The starting design is a 90-residue minibinder that lays its second and third helices against a mostly helical surface of a GreA/GreB family transcription elongation factor from Propionibacteriales. All structures and binding effects here are computed, not measured, and may be mistaken.

Target, possibly a single domain of the protein: MSLLDHQIHQLSESARKRLQNEAAELTRRRAELLAEQGSEKGGDLVDQAWFATQQMEIENIDRRLARIEELLSATTVVSDAPEDTVAVGSVVTLRFNDGSTETYQVGLIEEQDGDVVALTPTSPLGRTLLGHQVGDKVTYDAPAGKMTVEIVEVRAA

Starting design: SILEELKEKLKEFKERYEEEKKEAEKLPPKKKKVLVIYLADIKKMMKMAERNIKRAEENPEEREEAVNAITFYLTIVAVLFEDIEKKKNS

Co-folded model of the target and the binder:
Amino acid sequence: MSLLDHQIHQLSESARKRLQNEAAELTRRRAELLAEQGSEKGGDLVDQAWFATQQMEIENIDRRLARIEELLSATTVVSDAPEDTVAVGSVVTLRFNDGSTETYQVGLIEEQDGDVVALTPTSPLGRTLLGHQVGDKVTYDAPAGKMTVEIVEVRAA
Amino acid sequence: SILEELKEKLKEFKERYEEEKKEAEKLPPKKKKVLVIYLADIKKMMKMAERNIKRAEENPEEREEAVNAITFYLTIVAVLFEDIEKKKNS
């Protein structure tokens, strides 16, 4: 595996904490659903629909828990970077040549907290941004050729 | 080592599991039902931690992933024990 492939299997400390907290909350919810279940079979249609809905929720919880376990076991957690330095989990604002700005969160989709668009570290732009600081101009490979962007803001997630 | 620390934590949780199981037997039926469900989850999570301890010991190339999995399960076990204390007192 290349050095870049190693970086894409990383989570920020904040993302790991969010996932672990989600797993704990889902486990609590699962226990509550199980405690609410009646053992009666052949109840009326409302009771049968309620039971089916509860079972669907338990199954969804179990799928999500398995996914979180896979993510946390397979990824390396990294400390948050110093202020103004782009790292996994950073929210970056970039200025493009036409003067427009865009804001991205660098990392896997699991780093995404809220509506900020994720920018994967494997993309040409994402790979180039890692390790750079506010004020840097970086050049990456775009379909039309090499493009240059300026990092105007970096904040932690 | 981190693996030895995790093995010691699991041993502590196994001892507490047996204590909580005995205490749950003394509770009113409705409280006992809730606690038994929590204890069943704890037991399952501890079994998964044990499986990953063996994985770490037998497969050096998987050790980091196994240690991460153990940590995941034992962190949930700790939270579930805290919840049991709250349920006993409510």

Binder helix 3 supplies most of the interface. At one end, E64, E65 and N68 meet the target around S73 to T76. In the middle, F72 rests against target A23, E69 and L72, and further along T75, I76, V79, L80 and D83 follow the target helix from Q20 to R28. On binder helix 2, I37 and Y38 cover target A31, and D41 forms a salt bridge with target R30. Each design makes one replacement in the current lead, which at first is the starting design.

## Design 1: D83E

Binder D83, on helix 3, lies against target R28 and forms a salt bridge with it. Judged against the starting design, the D83E variant's predicted hold on the target is firmer.

E83 sits against target A31 instead, and the pose shifts. Binder Y38 and Y73 gain hydrogen bonds to the target's A31 backbone and E69, and F72 reaches target I68, while binder I37, E64 and N68 give up contacts. The extra methylene may let the whole binder seat better. D83E is carried forward.

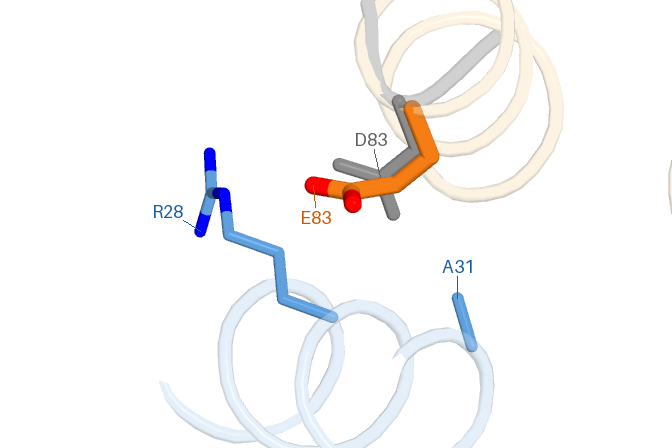
D83E near target R28 and A31, with the old binder laid onto the new pose, the old side chain gray, the new one orange and target residues blue. Dashes in these pictures mark polar contacts in a single prediction; the description keeps to bonds found in a majority of the models.

## Design 2: T71K

Binder T71, on helix 3, only grazes target Q20. Compared with the current lead, T71K produces looser predicted binding.

K71 finds no lasting partner, binder F72 loses target L72, and binder Y73 loses its hydrogen bond to target E69. The long lysine may unsettle its neighbours while adding nothing itself.

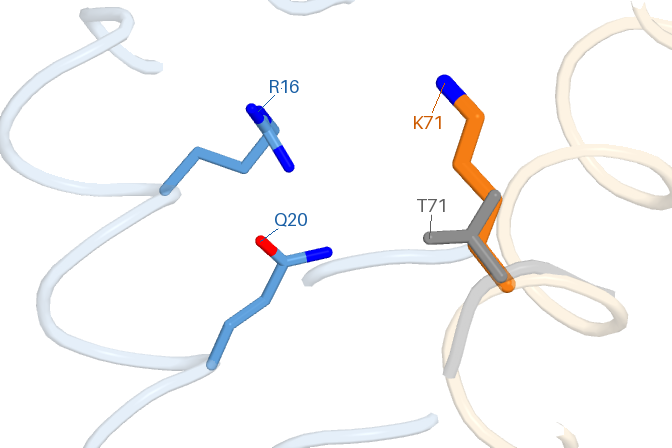
T71K beside target R16 and Q20.

## Design 3: I76Q

Binder I76, on helix 3, makes light contact with target T27 in the current lead. The expected effect of I76Q on affinity is detrimental.

Q76 meets target A23 and hydrogen-bonds to T27, but the pose moves. Binder K33 picks up target G38, while the Y38 and Y73 hydrogen bonds and F72's contact with target I68 disappear, and binder K44 approaches the like-charged target R30. The new polar contacts apparently do not repay those costs.

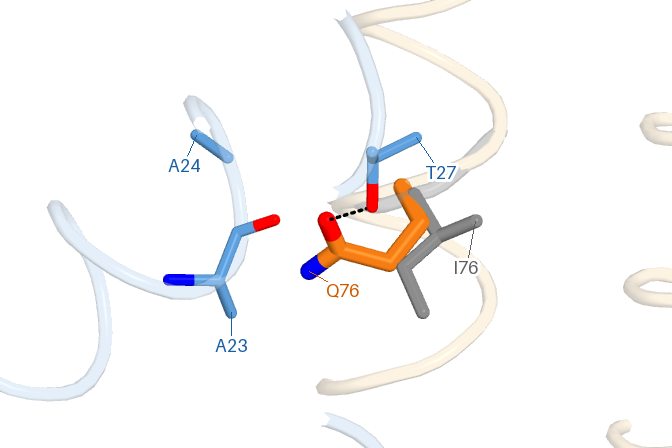
I76Q with target A23, A24 and T27.

## Design 4: E82K

Binder E82, on helix 3, forms a salt bridge with target R28. With E82K, modelled binding drops sharply.

K82 has no stable contact. Binder N68 and I76 gain contacts, but F72 loses target A23 and I68, and Y38 loses its hydrogen bond. Reversing the charge probably turns attraction to the arginine into repulsion.

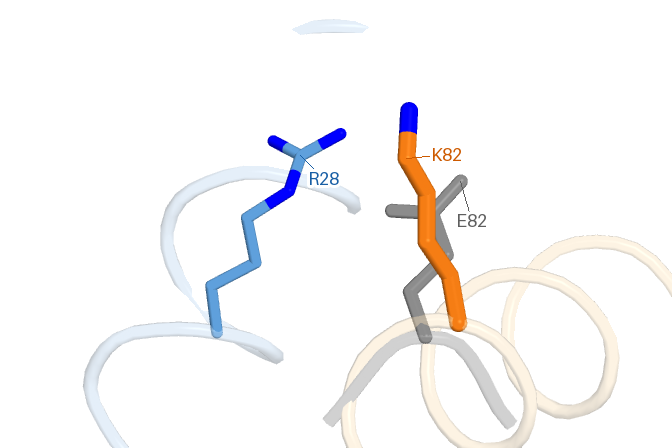
E82K next to target R28.

## Design 5: K30N

Binder K30, on helix 2, brushes target G38 and S39. Against the current lead, the K30N variant's computed hold is looser.

The shorter N30 keeps no regular contact with the target. Lysine's reach or charge may help at this edge, though such faint contacts explain little.

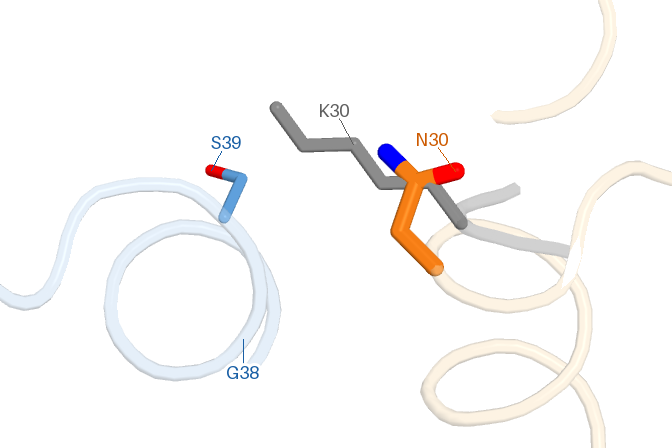
K30N near target G38 and S39.

## Design 6: L80Q

Binder L80, on helix 3, rests on target T27. L80Q produces much looser predicted binding than the current lead shows.

The variant cannot be placed reliably on the target, so its contacts are unknown. A polar amide is probably a poor substitute for leucine where the two helices close together and exclude water.

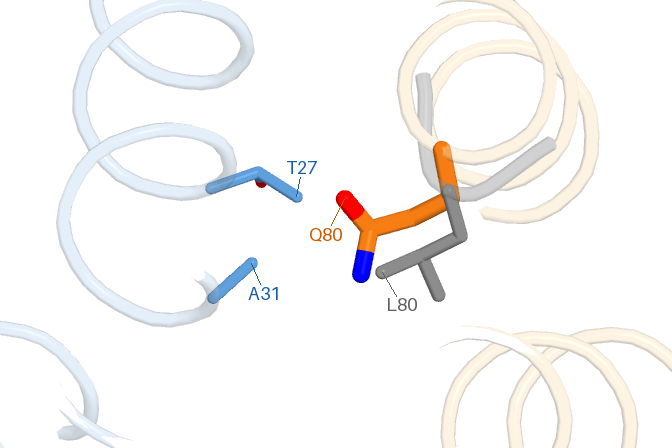
L80Q with target T27 and A31.

## Design 7: F72K

Binder F72, midway along helix 3, touches target A23, I68, E69 and L72, spanning two target helices. The predicted effect of F72K on affinity is strongly detrimental.

No dependable pose emerges. Although target E69 offers an opposite charge, the site is largely nonpolar, and lysine likely cannot replace the broad surface of the ring.

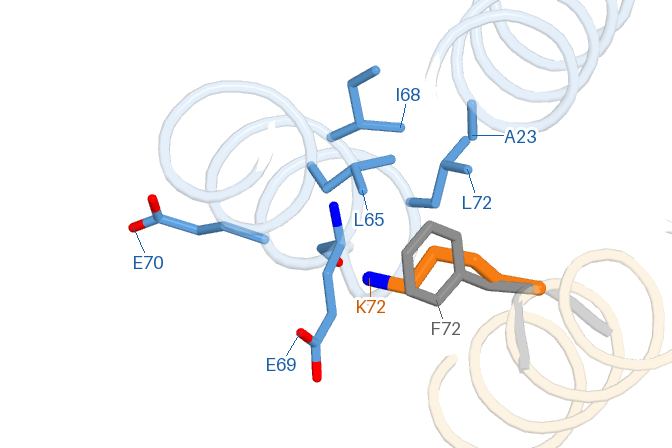
F72K laid onto the earlier design's pose, with target A23, L65, I68, E69, E70 and L72.

## Design 8: N68M

Binder N68, on helix 3, is in marginal contact with target R16, L72 and T75. Given N68M, computed binding falls steeply.

The binder's placement becomes uncertain. Those light contacts do not explain so large a loss, although a small polar side chain may suit the nearby target backbone better than a longer, nonpolar one.

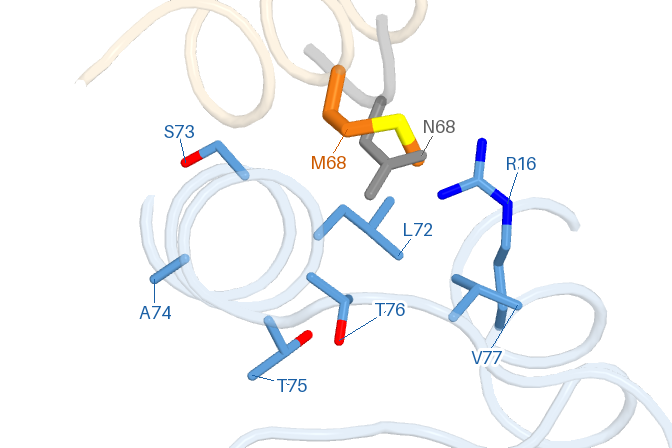
N68M with target R16 and L72 through V77.

## Design 9: K87V

Binder K87, near the end of helix 3, has no persistent contact with the target. Judged against the current lead, the K87V variant's predicted hold is firmer.

V87 does not engage the target either, so the contacts leave the gain unexplained. An indirect effect of removing a positive charge is possible. K87V joins D83E in the current lead.

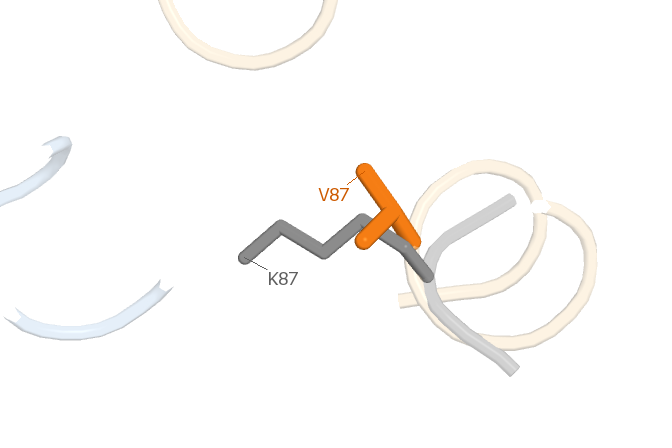
K87V, with no target residue close enough to draw.

## Design 10: V79D

Binder V79, on helix 3, nestles among target A24, T27 and R28. Compared with the current lead, V79D produces far looser modelled binding.

The variant has no well-defined position on the target. Burying a carboxylate in this snug spot probably costs more than pairing with target R28 could return.

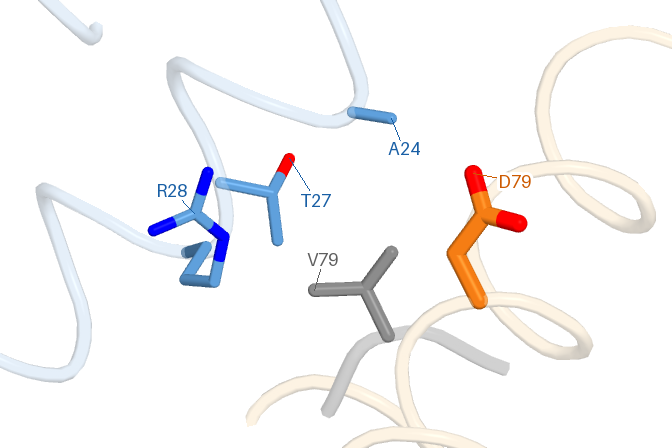
V79D among target A24, T27 and R28.

## Design 11: F72H

This replacement puts a smaller aromatic ring where binder F72 meets target A23, I68, E69 and L72. The expected effect of F72H on affinity is severely detrimental.

As with lysine, the pose is unreliable. Histidine is more polar than phenylalanine, and together the two replacements suggest that the site needs hydrophobic bulk, which a ring alone does not guarantee.

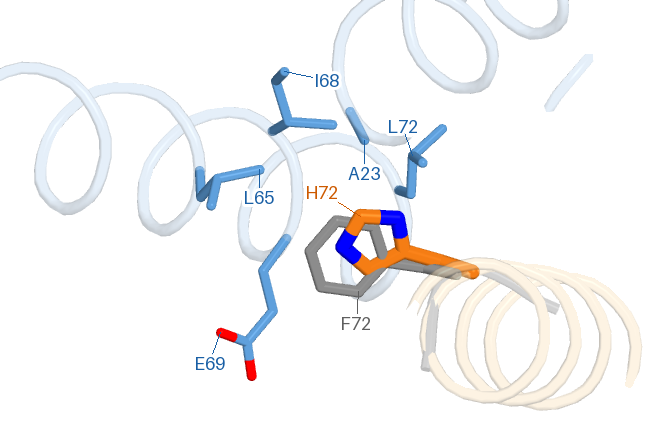
F72H laid onto the earlier design's pose, with target A23, L65, I68, E69 and L72.

## Design 12: E65L

Binder E65, early in helix 3, lies along target S73, A74 and T75. With E65L, predicted binding stays about level.

L65 touches the same residues, which suggests that this contact does not depend on the carboxylate and gains little from added hydrophobicity. The current lead keeps E65.

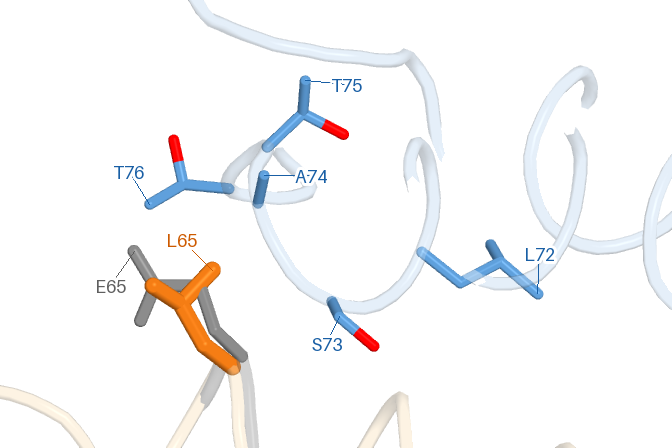
E65L alongside target L72 through T76.

## Design 13: V79Y

Here a large aromatic side chain replaces binder V79, which sits against target A24, T27 and R28. Relative to the current lead, the V79Y variant's computed hold is far looser.

No trustworthy bound arrangement is found. Tyrosine is probably too large for the gap between the helices. Taken with V79D, this points to a position that needs to be both compact and nonpolar.

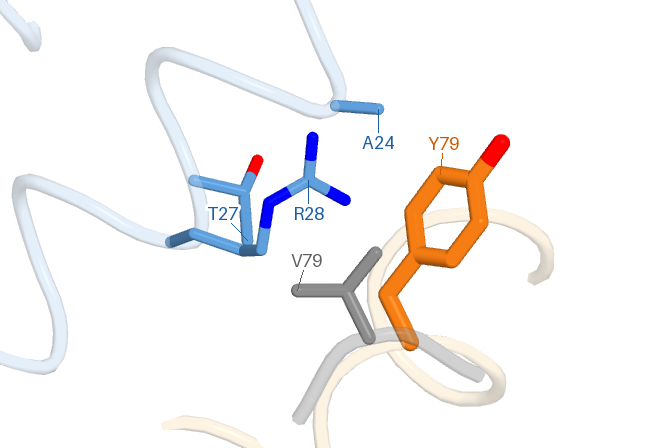
V79Y among target A24, T27 and R28.

## Design 14: E64Y

Binder E64, early in helix 3, skims the target strand at T76 and V77. E64Y produces looser predicted binding than the current lead shows.

Y64 makes no sustained contact. A flexible polar side chain may suit the strand better than a rigid ring that finds nowhere to rest.

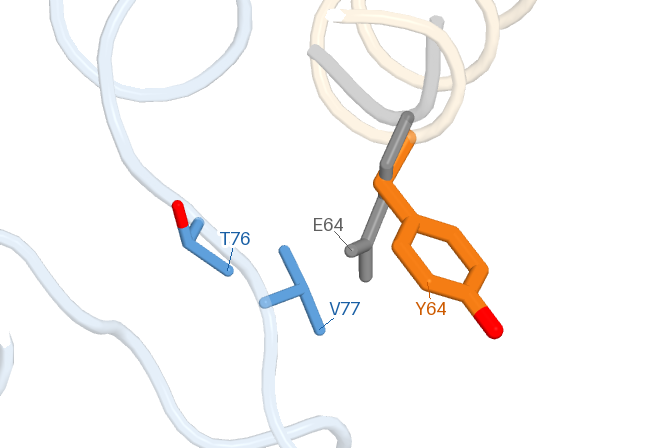
E64Y near target T76 and V77.

## Design 15: E83N

Binder E83, introduced in design 1, lies against target A31. The modelled effect of E83N on affinity is strongly detrimental.

The binding mode is left unresolved. Asparagine removes both length and charge, and this replacement alone cannot show which matters.

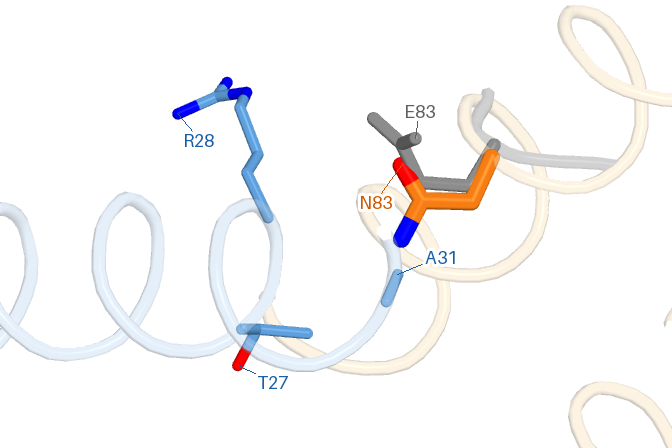
E83N laid onto the earlier design's pose, with target T27, R28 and A31.

## Design 16: E83D

This replacement returns binder E83, next to target A31, to the starting aspartate while V87 stays in place. Given E83D, expected binding drops a long way.

The variant settles into no convincing pose. Because aspartate keeps the charge, glutamate's extra length is the likely advantage, perhaps helped by its greater tendency to form a helix. That reading also fits D83E and E83N.

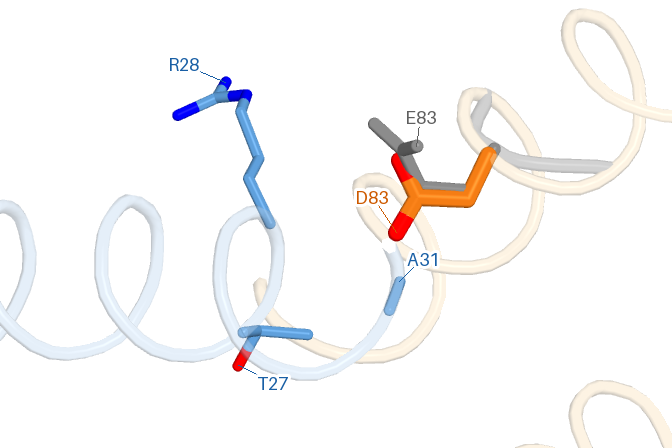
E83D laid onto the earlier design's pose, with target T27, R28 and A31.

## Design 17: Y38E

Binder Y38, on helix 2, covers target A31 and L34 and hydrogen-bonds to the A31 backbone. Judged against the current lead, the Y38E variant's predicted hold is much looser.

E38 only just reaches target A31. The loss likely reflects both of tyrosine's roles, since a carboxylate neither covers a nonpolar patch nor donates a hydrogen bond to a backbone carbonyl.

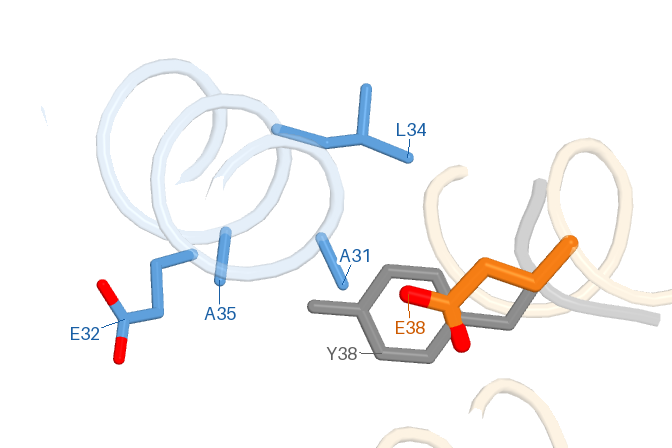
Y38E with target A31, E32, L34 and A35.

## Design 18: E65K

This replacement reverses the charge of binder E65, which lies along target S73, A74 and T75. Compared with the current lead, E65K produces tighter predicted binding.

K65 rests on target A74 and T76, and binder T75 gains contact with target A24. Leucine also removes the negative charge yet changes little, so lysine's reach or positive charge is the more likely cause, although no salt bridge appears. E65K is kept.

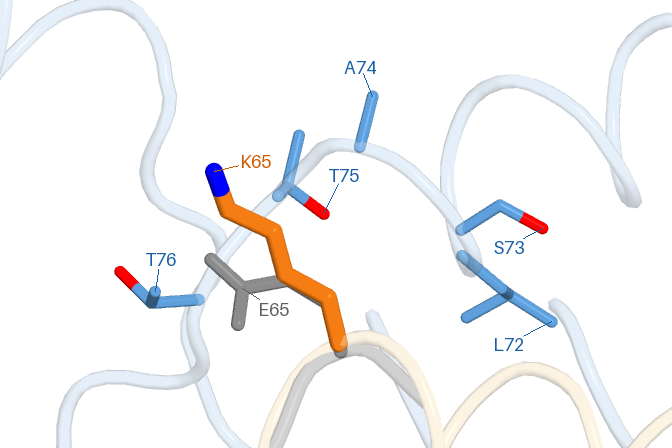
E65K alongside target L72 through T76.

## The overall best design and what the target wants

The best design is E65K/D83E/K87V, which is predicted to bind far better than the starting design and has a confidently modelled interface.

Final sequence: SILEELKEKLKEFKERYEEEKKEAEKLPPKKKKVLVIYLADIKKMMKMAERNIKRAEENPEEREKAVNAITFYLTIVAVLFEEIEKVKNS

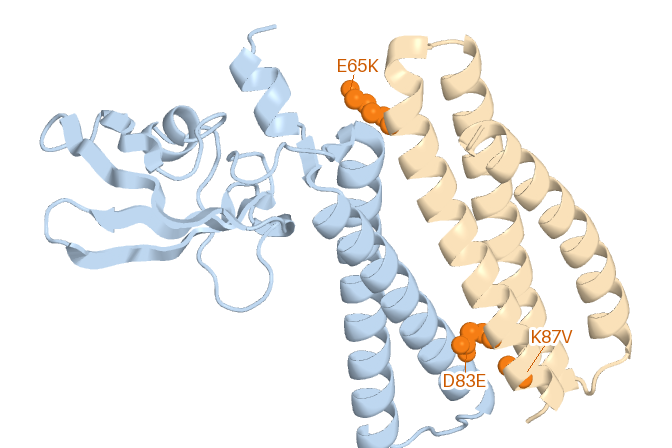
The whole final complex, with the target pale blue, the binder pale orange and the side chains that differ from the start as orange spheres.

The predictions favor a nonpolar core on binder helix 3. Position 72 needs a large hydrophobic side chain such as phenylalanine, which in the final model meets target A23, L65, I68, E69 and L72. A compact valine at 79 fits against target A24, T27 and R28, and leucine at 80 covers target T27. On helix 2, tyrosine at 38 provides both packing and a hydrogen bond at target A31.

Around that core, the models prefer glutamate at binder 82 to pair with target R28, and glutamate over shorter side chains at 83. At the other end they favor lysine at 65 and the polar E64 and N68, which in the final model hydrogen-bond to the target backbone at V77 and T75 respectively. Binder K30 and V87 are also preferred, for reasons the contacts leave unclear.

The predictions argue against charged or polar replacements at binder 72, 76, 79 and 80, extra bulk at 79, an acid at 38, lysine at 71 or 82, and larger, less polar side chains at 64 and 68. They favor a new contact only when the rest of the interface stays well seated.